Engineer: The target is the DUF5606 domain-containing protein from Membranihabitans, possibly a single domain of it: MKIKELMSVSGLPGLYRLIATKQTGIVAESVKTGQKKFLSARSYQFSPLESIAIYTDSDALPLEDVFARMKDNPPTEGMNKADLREYFTEVIPDHDQSKVYASDIKKIVAWFTYLNENGYLEEEEVEDEAEVEENSEKEEERDTEESEDISEEE

The starting design is a 93-residue minibinder: HHHLNPEERVEQRKMRRLQARMANLMVLTIVQYEARKTPKAKRAFSRLLDRVDNLLYDFEDNAHRFELHDRLKSEFEELYSEHERMVRKYKGQ

How does it sit?

Analyst: All structures and outcomes here are computed predictions, with no binder made or measured. Binder helix 1 lays A23, M26, V27 and I30 across the target's strands around V27 and F38, while E34 pairs with target K36. Helix 2 follows target K22, Q23 and T24 and reaches S40 and R42. Binder R43 and helix 3 meet the target's acidic tail.

Engineer: What happens with I30M and E34G?

Analyst: That variant is far inferior by the score to the starting design, its parent. In helix 1, I30 rests on target V27 and E34 forms a salt bridge with target K36. The variant has no reliable pose. Glycine may loosen the helix, or methionine may fit poorly.

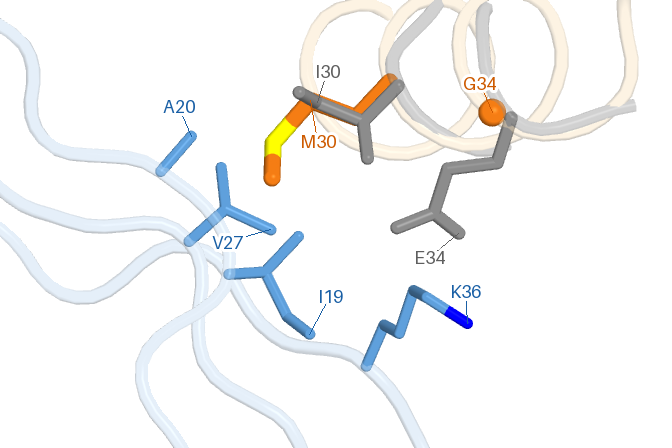
I30M and E34G on the parent's pose, with old side chains gray, new ones orange, and target I19, A20, V27 and K36 blue. Dashes in these pictures mark polar contacts in a single prediction; some don't hold up in repeat predictions, and the text doesn't count them.

Engineer: And Y57K with E60L?

Analyst: By the score, it is much inferior. In helix 2, Y57 lies against target Q23 and T24, while E60 hydrogen-bonds to target S40 and pairs with R42. The variant cannot be placed confidently. Leucine cannot make those polar side-chain bonds, and lysine lacks the ring, so either could be responsible.

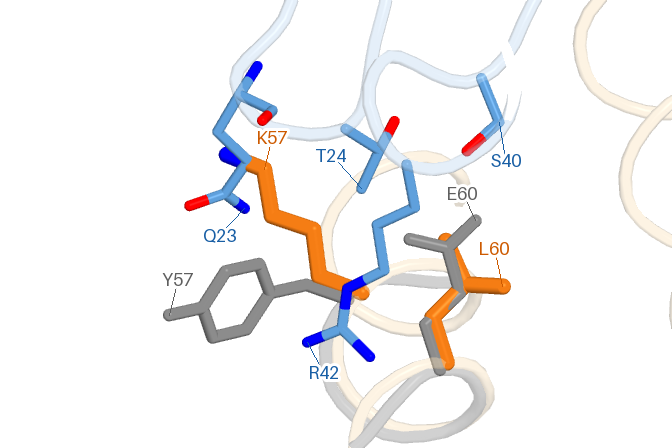
Y57K and E60L on the parent's pose, beside target Q23, T24, S40 and R42.

Engineer: How do M26L and K89I fare?

Analyst: They are inferior by a wide margin on the score. M26 in helix 1 contacts target K22 and F38, and K89 in helix 3 touches target E152. No dependable pose emerges. Perhaps branched leucine cannot follow methionine's flexible reach, though a positive charge near the acidic tail also disappears.

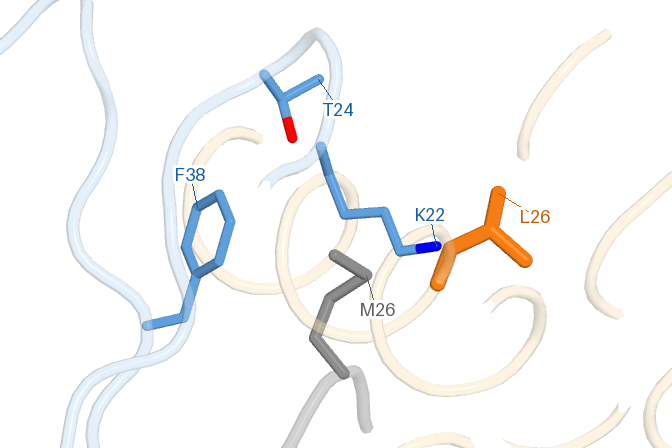
M26L on the parent's pose, with target K22, T24 and F38.

Engineer: What about R43G with E60R?

Analyst: The score rates it far inferior, and its placement is uncertain. In the parent's helix 2, R43 pairs with target D149, and E60 with target R42. Glycine deletes the first charge and arginine reverses the second, plausibly turning attraction into repulsion.

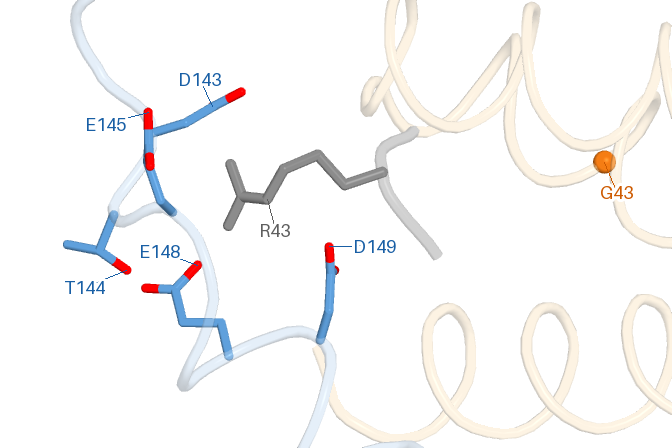
R43G on the parent's pose, near target D143, E145, E148 and D149.

Engineer: What comes of Q19E and L56I?

Analyst: This variant is far superior by the score and becomes the parent. Position 19 in helix 1 has no stable target contact before or after. In helix 2, I56 sits against target T24 and F38, as leucine did. The pose moves, losing binder E34's salt bridge to target K36, along with K89's packing and Y90's hydrogen bond to target E152. Isoleucine's branching may suit the patch better, but the contacts do not explain the gain, and neither substitution is isolated.

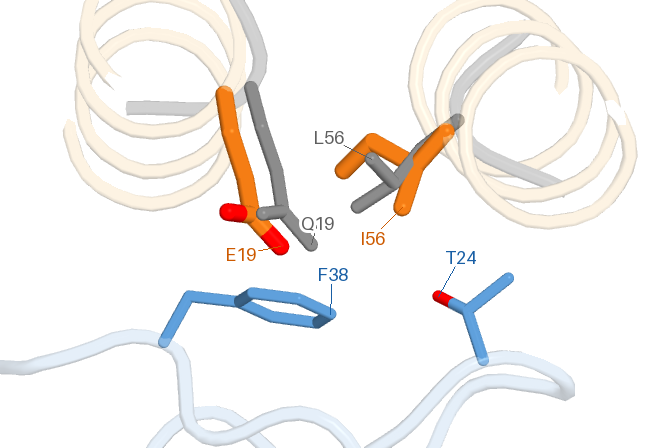
L56I and Q19E, with target T24 and F38.

Engineer: From that parent, what do D53H and Y57H do?

Analyst: They leave it much inferior by the score, without a trustworthy pose. Binder D53, in helix 2, hydrogen-bonds to the backbone and side chains of target Q23 and T24, and Y57 leans on T24. A bulky histidine probably cannot reproduce the bonds of that compact carboxylate, though the tyrosine change may contribute.

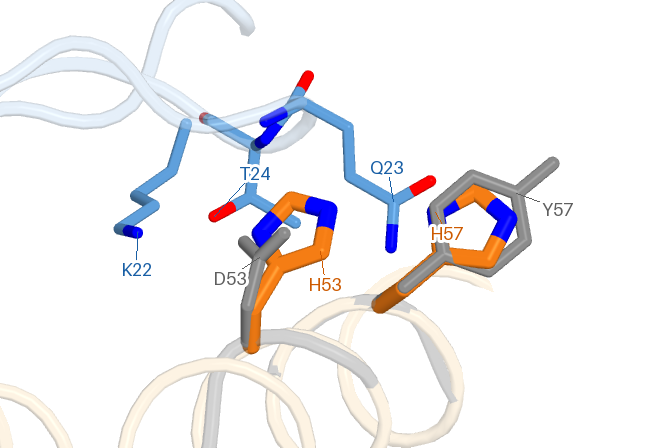
D53H and Y57H on the parent's pose, facing target K22, Q23 and T24.

Engineer: And M26I with D50Q?

Analyst: Far inferior, by the score. D50 in helix 2 holds no lasting contact in this parent, whereas binder M26 lies against target K22 and F38. The new contacts are unresolved. As with leucine, a branched replacement for methionine may fit badly, but both cases include another substitution.

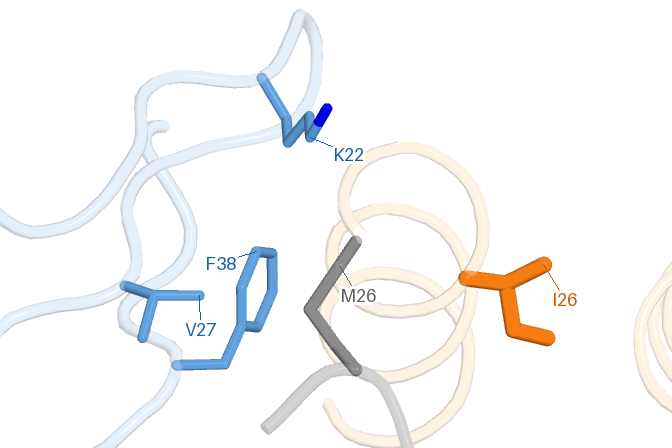
M26I on the parent's pose, beside target K22, V27 and F38.

Engineer: How does E34V with Y57E compare?

Analyst: It is greatly inferior by the score and has no clear placement. Binder E34 now only grazes target I19 and K36, while Y57 covers target T24. Losing the ring may cost packing, and valine is also less favorable in a helix.

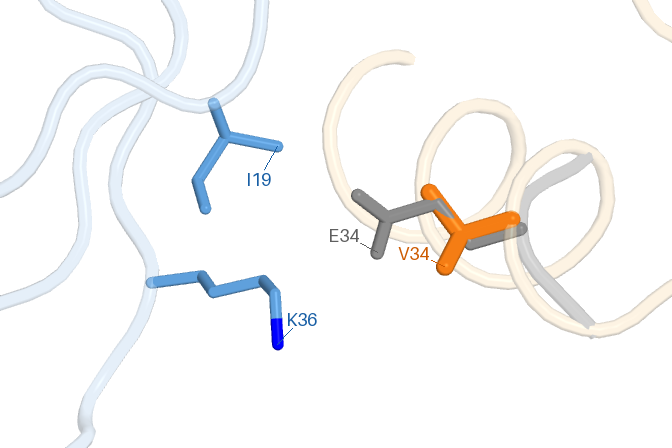
E34V on the parent's pose, near target I19 and K36.

Engineer: What about D53N and Y57L?

Analyst: The score marks this pair as far inferior, and no firm pose is predicted. Asparagine keeps the size of binder D53 but loses its charge and swaps an acceptor oxygen for a donor group. That could disrupt the bonds to target Q23 and T24. Leucine may also cover T24 less well than tyrosine.

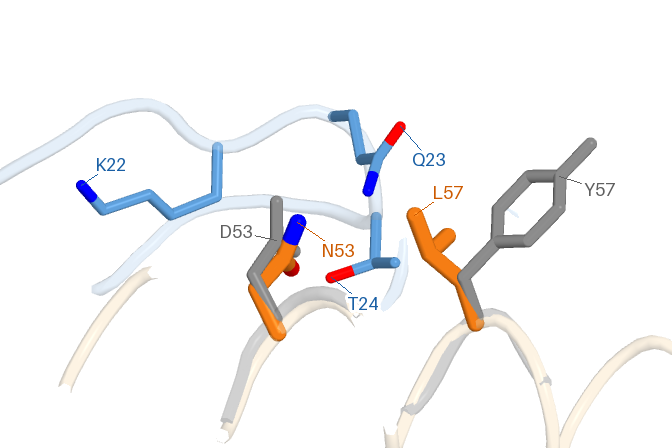
D53N and Y57L on the parent's pose, with target K22, Q23 and T24.

Engineer: And D53E together with E60L?

Analyst: That is also much inferior by the score, with its position undetermined. Glutamate retains the charge of binder D53, but its extra length may overshoot target Q23 and T24. Meanwhile, leucine cannot keep E60's hydrogen bond to target S40.

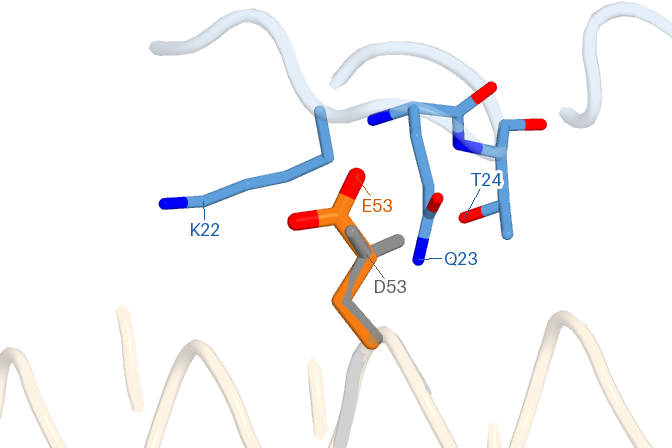
D53E on the parent's pose, against target K22, Q23 and T24.

Engineer: What happens with I30A and E34Q?

Analyst: The variant is inferior by a large margin on the score, and cannot be reliably placed. Alanine removes most of the side chain that binder I30 sets against target V27. Since E34 only brushes the target in this parent, lost hydrophobic packing seems the likelier cause.

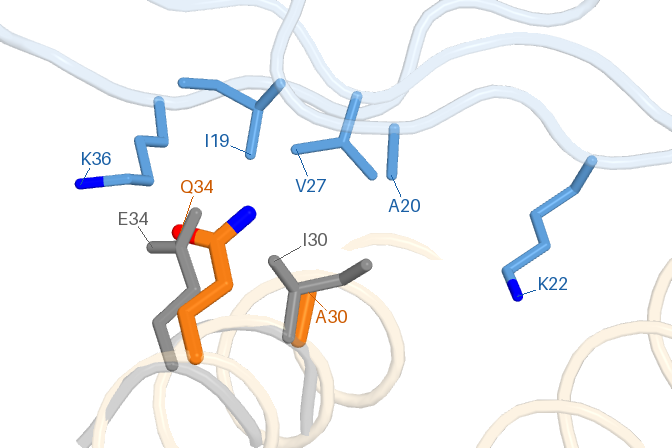
I30A and E34Q on the parent's pose, among target I19, A20, V27 and K36.

Engineer: How about L49V with E60K?

Analyst: By the score it is far inferior. In a shifted pose, V49 in helix 2 touches target K22 as leucine did, and binder I30 gains contact with target A20. K60 still lies against target R42, but the hydrogen bonds to S40 and R42 are gone. Their loss, with two positive charges now adjacent, is a plausible explanation.

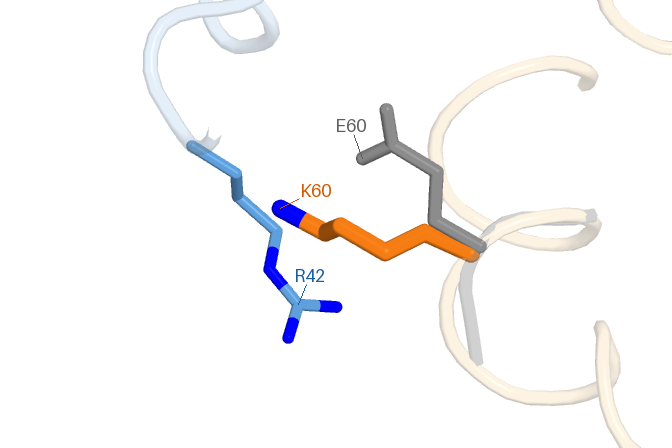
E60K beside target R42, with the parent laid onto the new pose.

Engineer: And D50M with Y57F?

Analyst: Much inferior by the score. The binder moves, yet F57 rests on target T24 as tyrosine did, and position 50 still has no stable partner. These contacts leave the drop unexplained. The tyrosine hydroxyl or the aspartate's charge may matter in ways they do not show.

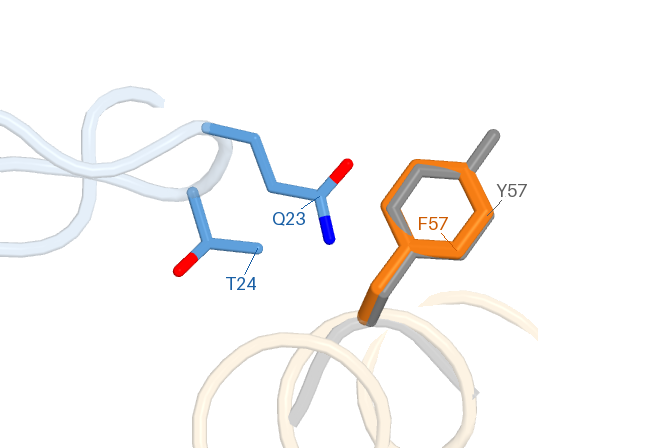
Y57F near target Q23 and T24, with the parent laid onto the new pose.

Engineer: What do E34R and N54L give?

Analyst: A variant far inferior by the score, with no settled pose. Arginine brings positive charge to where binder E34 skims target I19 and K36, possibly repelling the lysine. In helix 2, leucine cannot make N54's hydrogen bond to target Q23. Their effects cannot be separated.

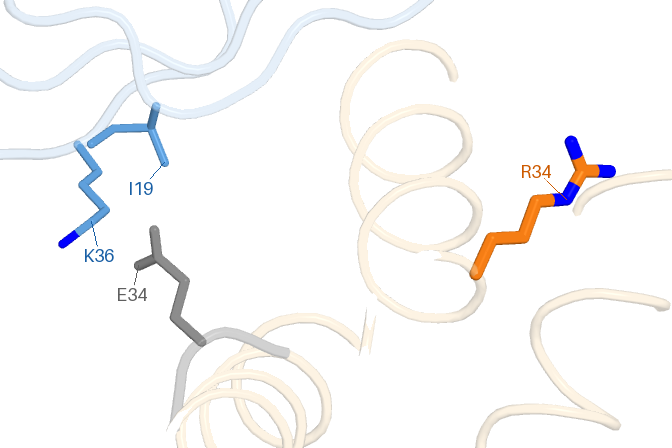
E34R on the parent's pose, beside target I19 and K36.

Engineer: How do A23G and L49A fare?

Analyst: The variant is superior by the score and becomes the parent. In helix 1, A23 packed against target F38, and in helix 2, L49 against target K22. Their smaller replacements hardly reach those partners. As the pose shifts, binder I30 gains target A20 and D50 regains its starting salt bridge to target K22, while D53 and N54 lose hydrogen bonds to the side chain of target Q23. Less bulk may let the helices settle more favorably, though neither substitution can be credited alone.

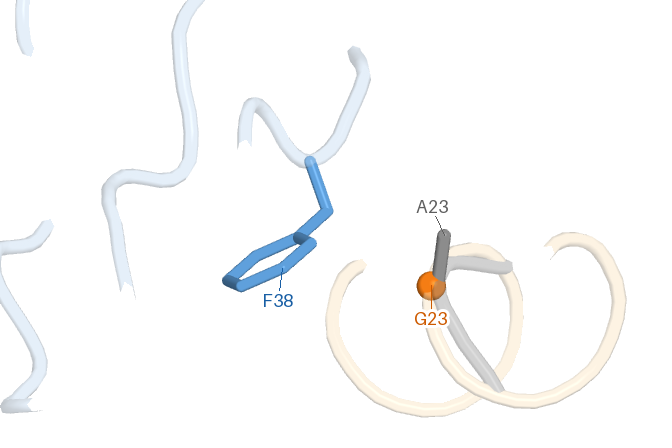
A23G beside target F38, with the previous parent laid onto the new pose.

Engineer: What about D53Q with E82S?

Analyst: It is far inferior to the new parent by the score, and its pose is uncertain. E82 in helix 3 has no persistent target contact, whereas binder D53 still bonds to the backbone of target Q23 and T24 and to the T24 side chain. Longer, neutral glutamine probably disturbs that arrangement.

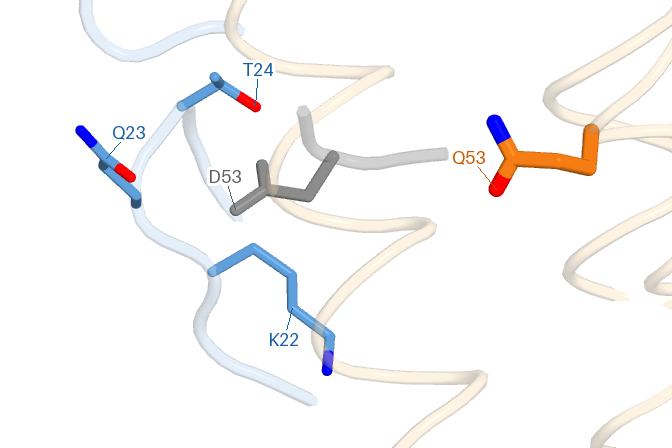
D53Q on the parent's pose, facing target K22, Q23 and T24.

Engineer: Which design is best overall?

Analyst: The one carrying Q19E, A23G, L49A and L56I. It is far superior to the start by the score, and its interface is confidently predicted. Its sequence is: HHHLNPEERVEQRKMRRLEARMGNLMVLTIVQYEARKTPKAKRAFSRLADRVDNLIYDFEDNAHRFELHDRLKSEFEELYSEHERMVRKYKGQ

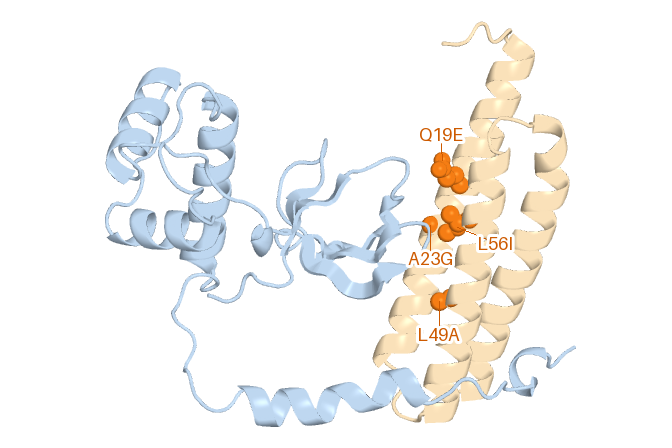
The whole final complex, with the target pale blue, the binder pale orange, and side chains that differ from the start as orange spheres.

Engineer: What does this target want from a binder?

Analyst: The predictions favor a hydrophobic face over the target's strands. Binder M26, V27 and I56 gather around target F38, I30 covers target A20 and V27, and V31 and E34 rest on target K36 and I19, respectively. Flexible methionine appears to suit position 26 and isoleucine 30 and 56, while small residues work together at 23 and 49.

Along the target's loops, they favor precisely placed polar groups: a short aspartate at binder 53 for the backbone of target Q23 and T24, tyrosine at 57 against the same loop, and glutamate at 60 for target S40 and R42. Binder D50 and D61 complement the positive charges of target K22 and R42. Contacts with the acidic tail are absent from the final interface.

Since substitutions come in pairs, individual preferences remain inferences. The predictions argue against changing the length or charge of binder D53, replacing Y57, putting leucine or a positive charge at 60, branching at 26, or exchanging I30 or E34.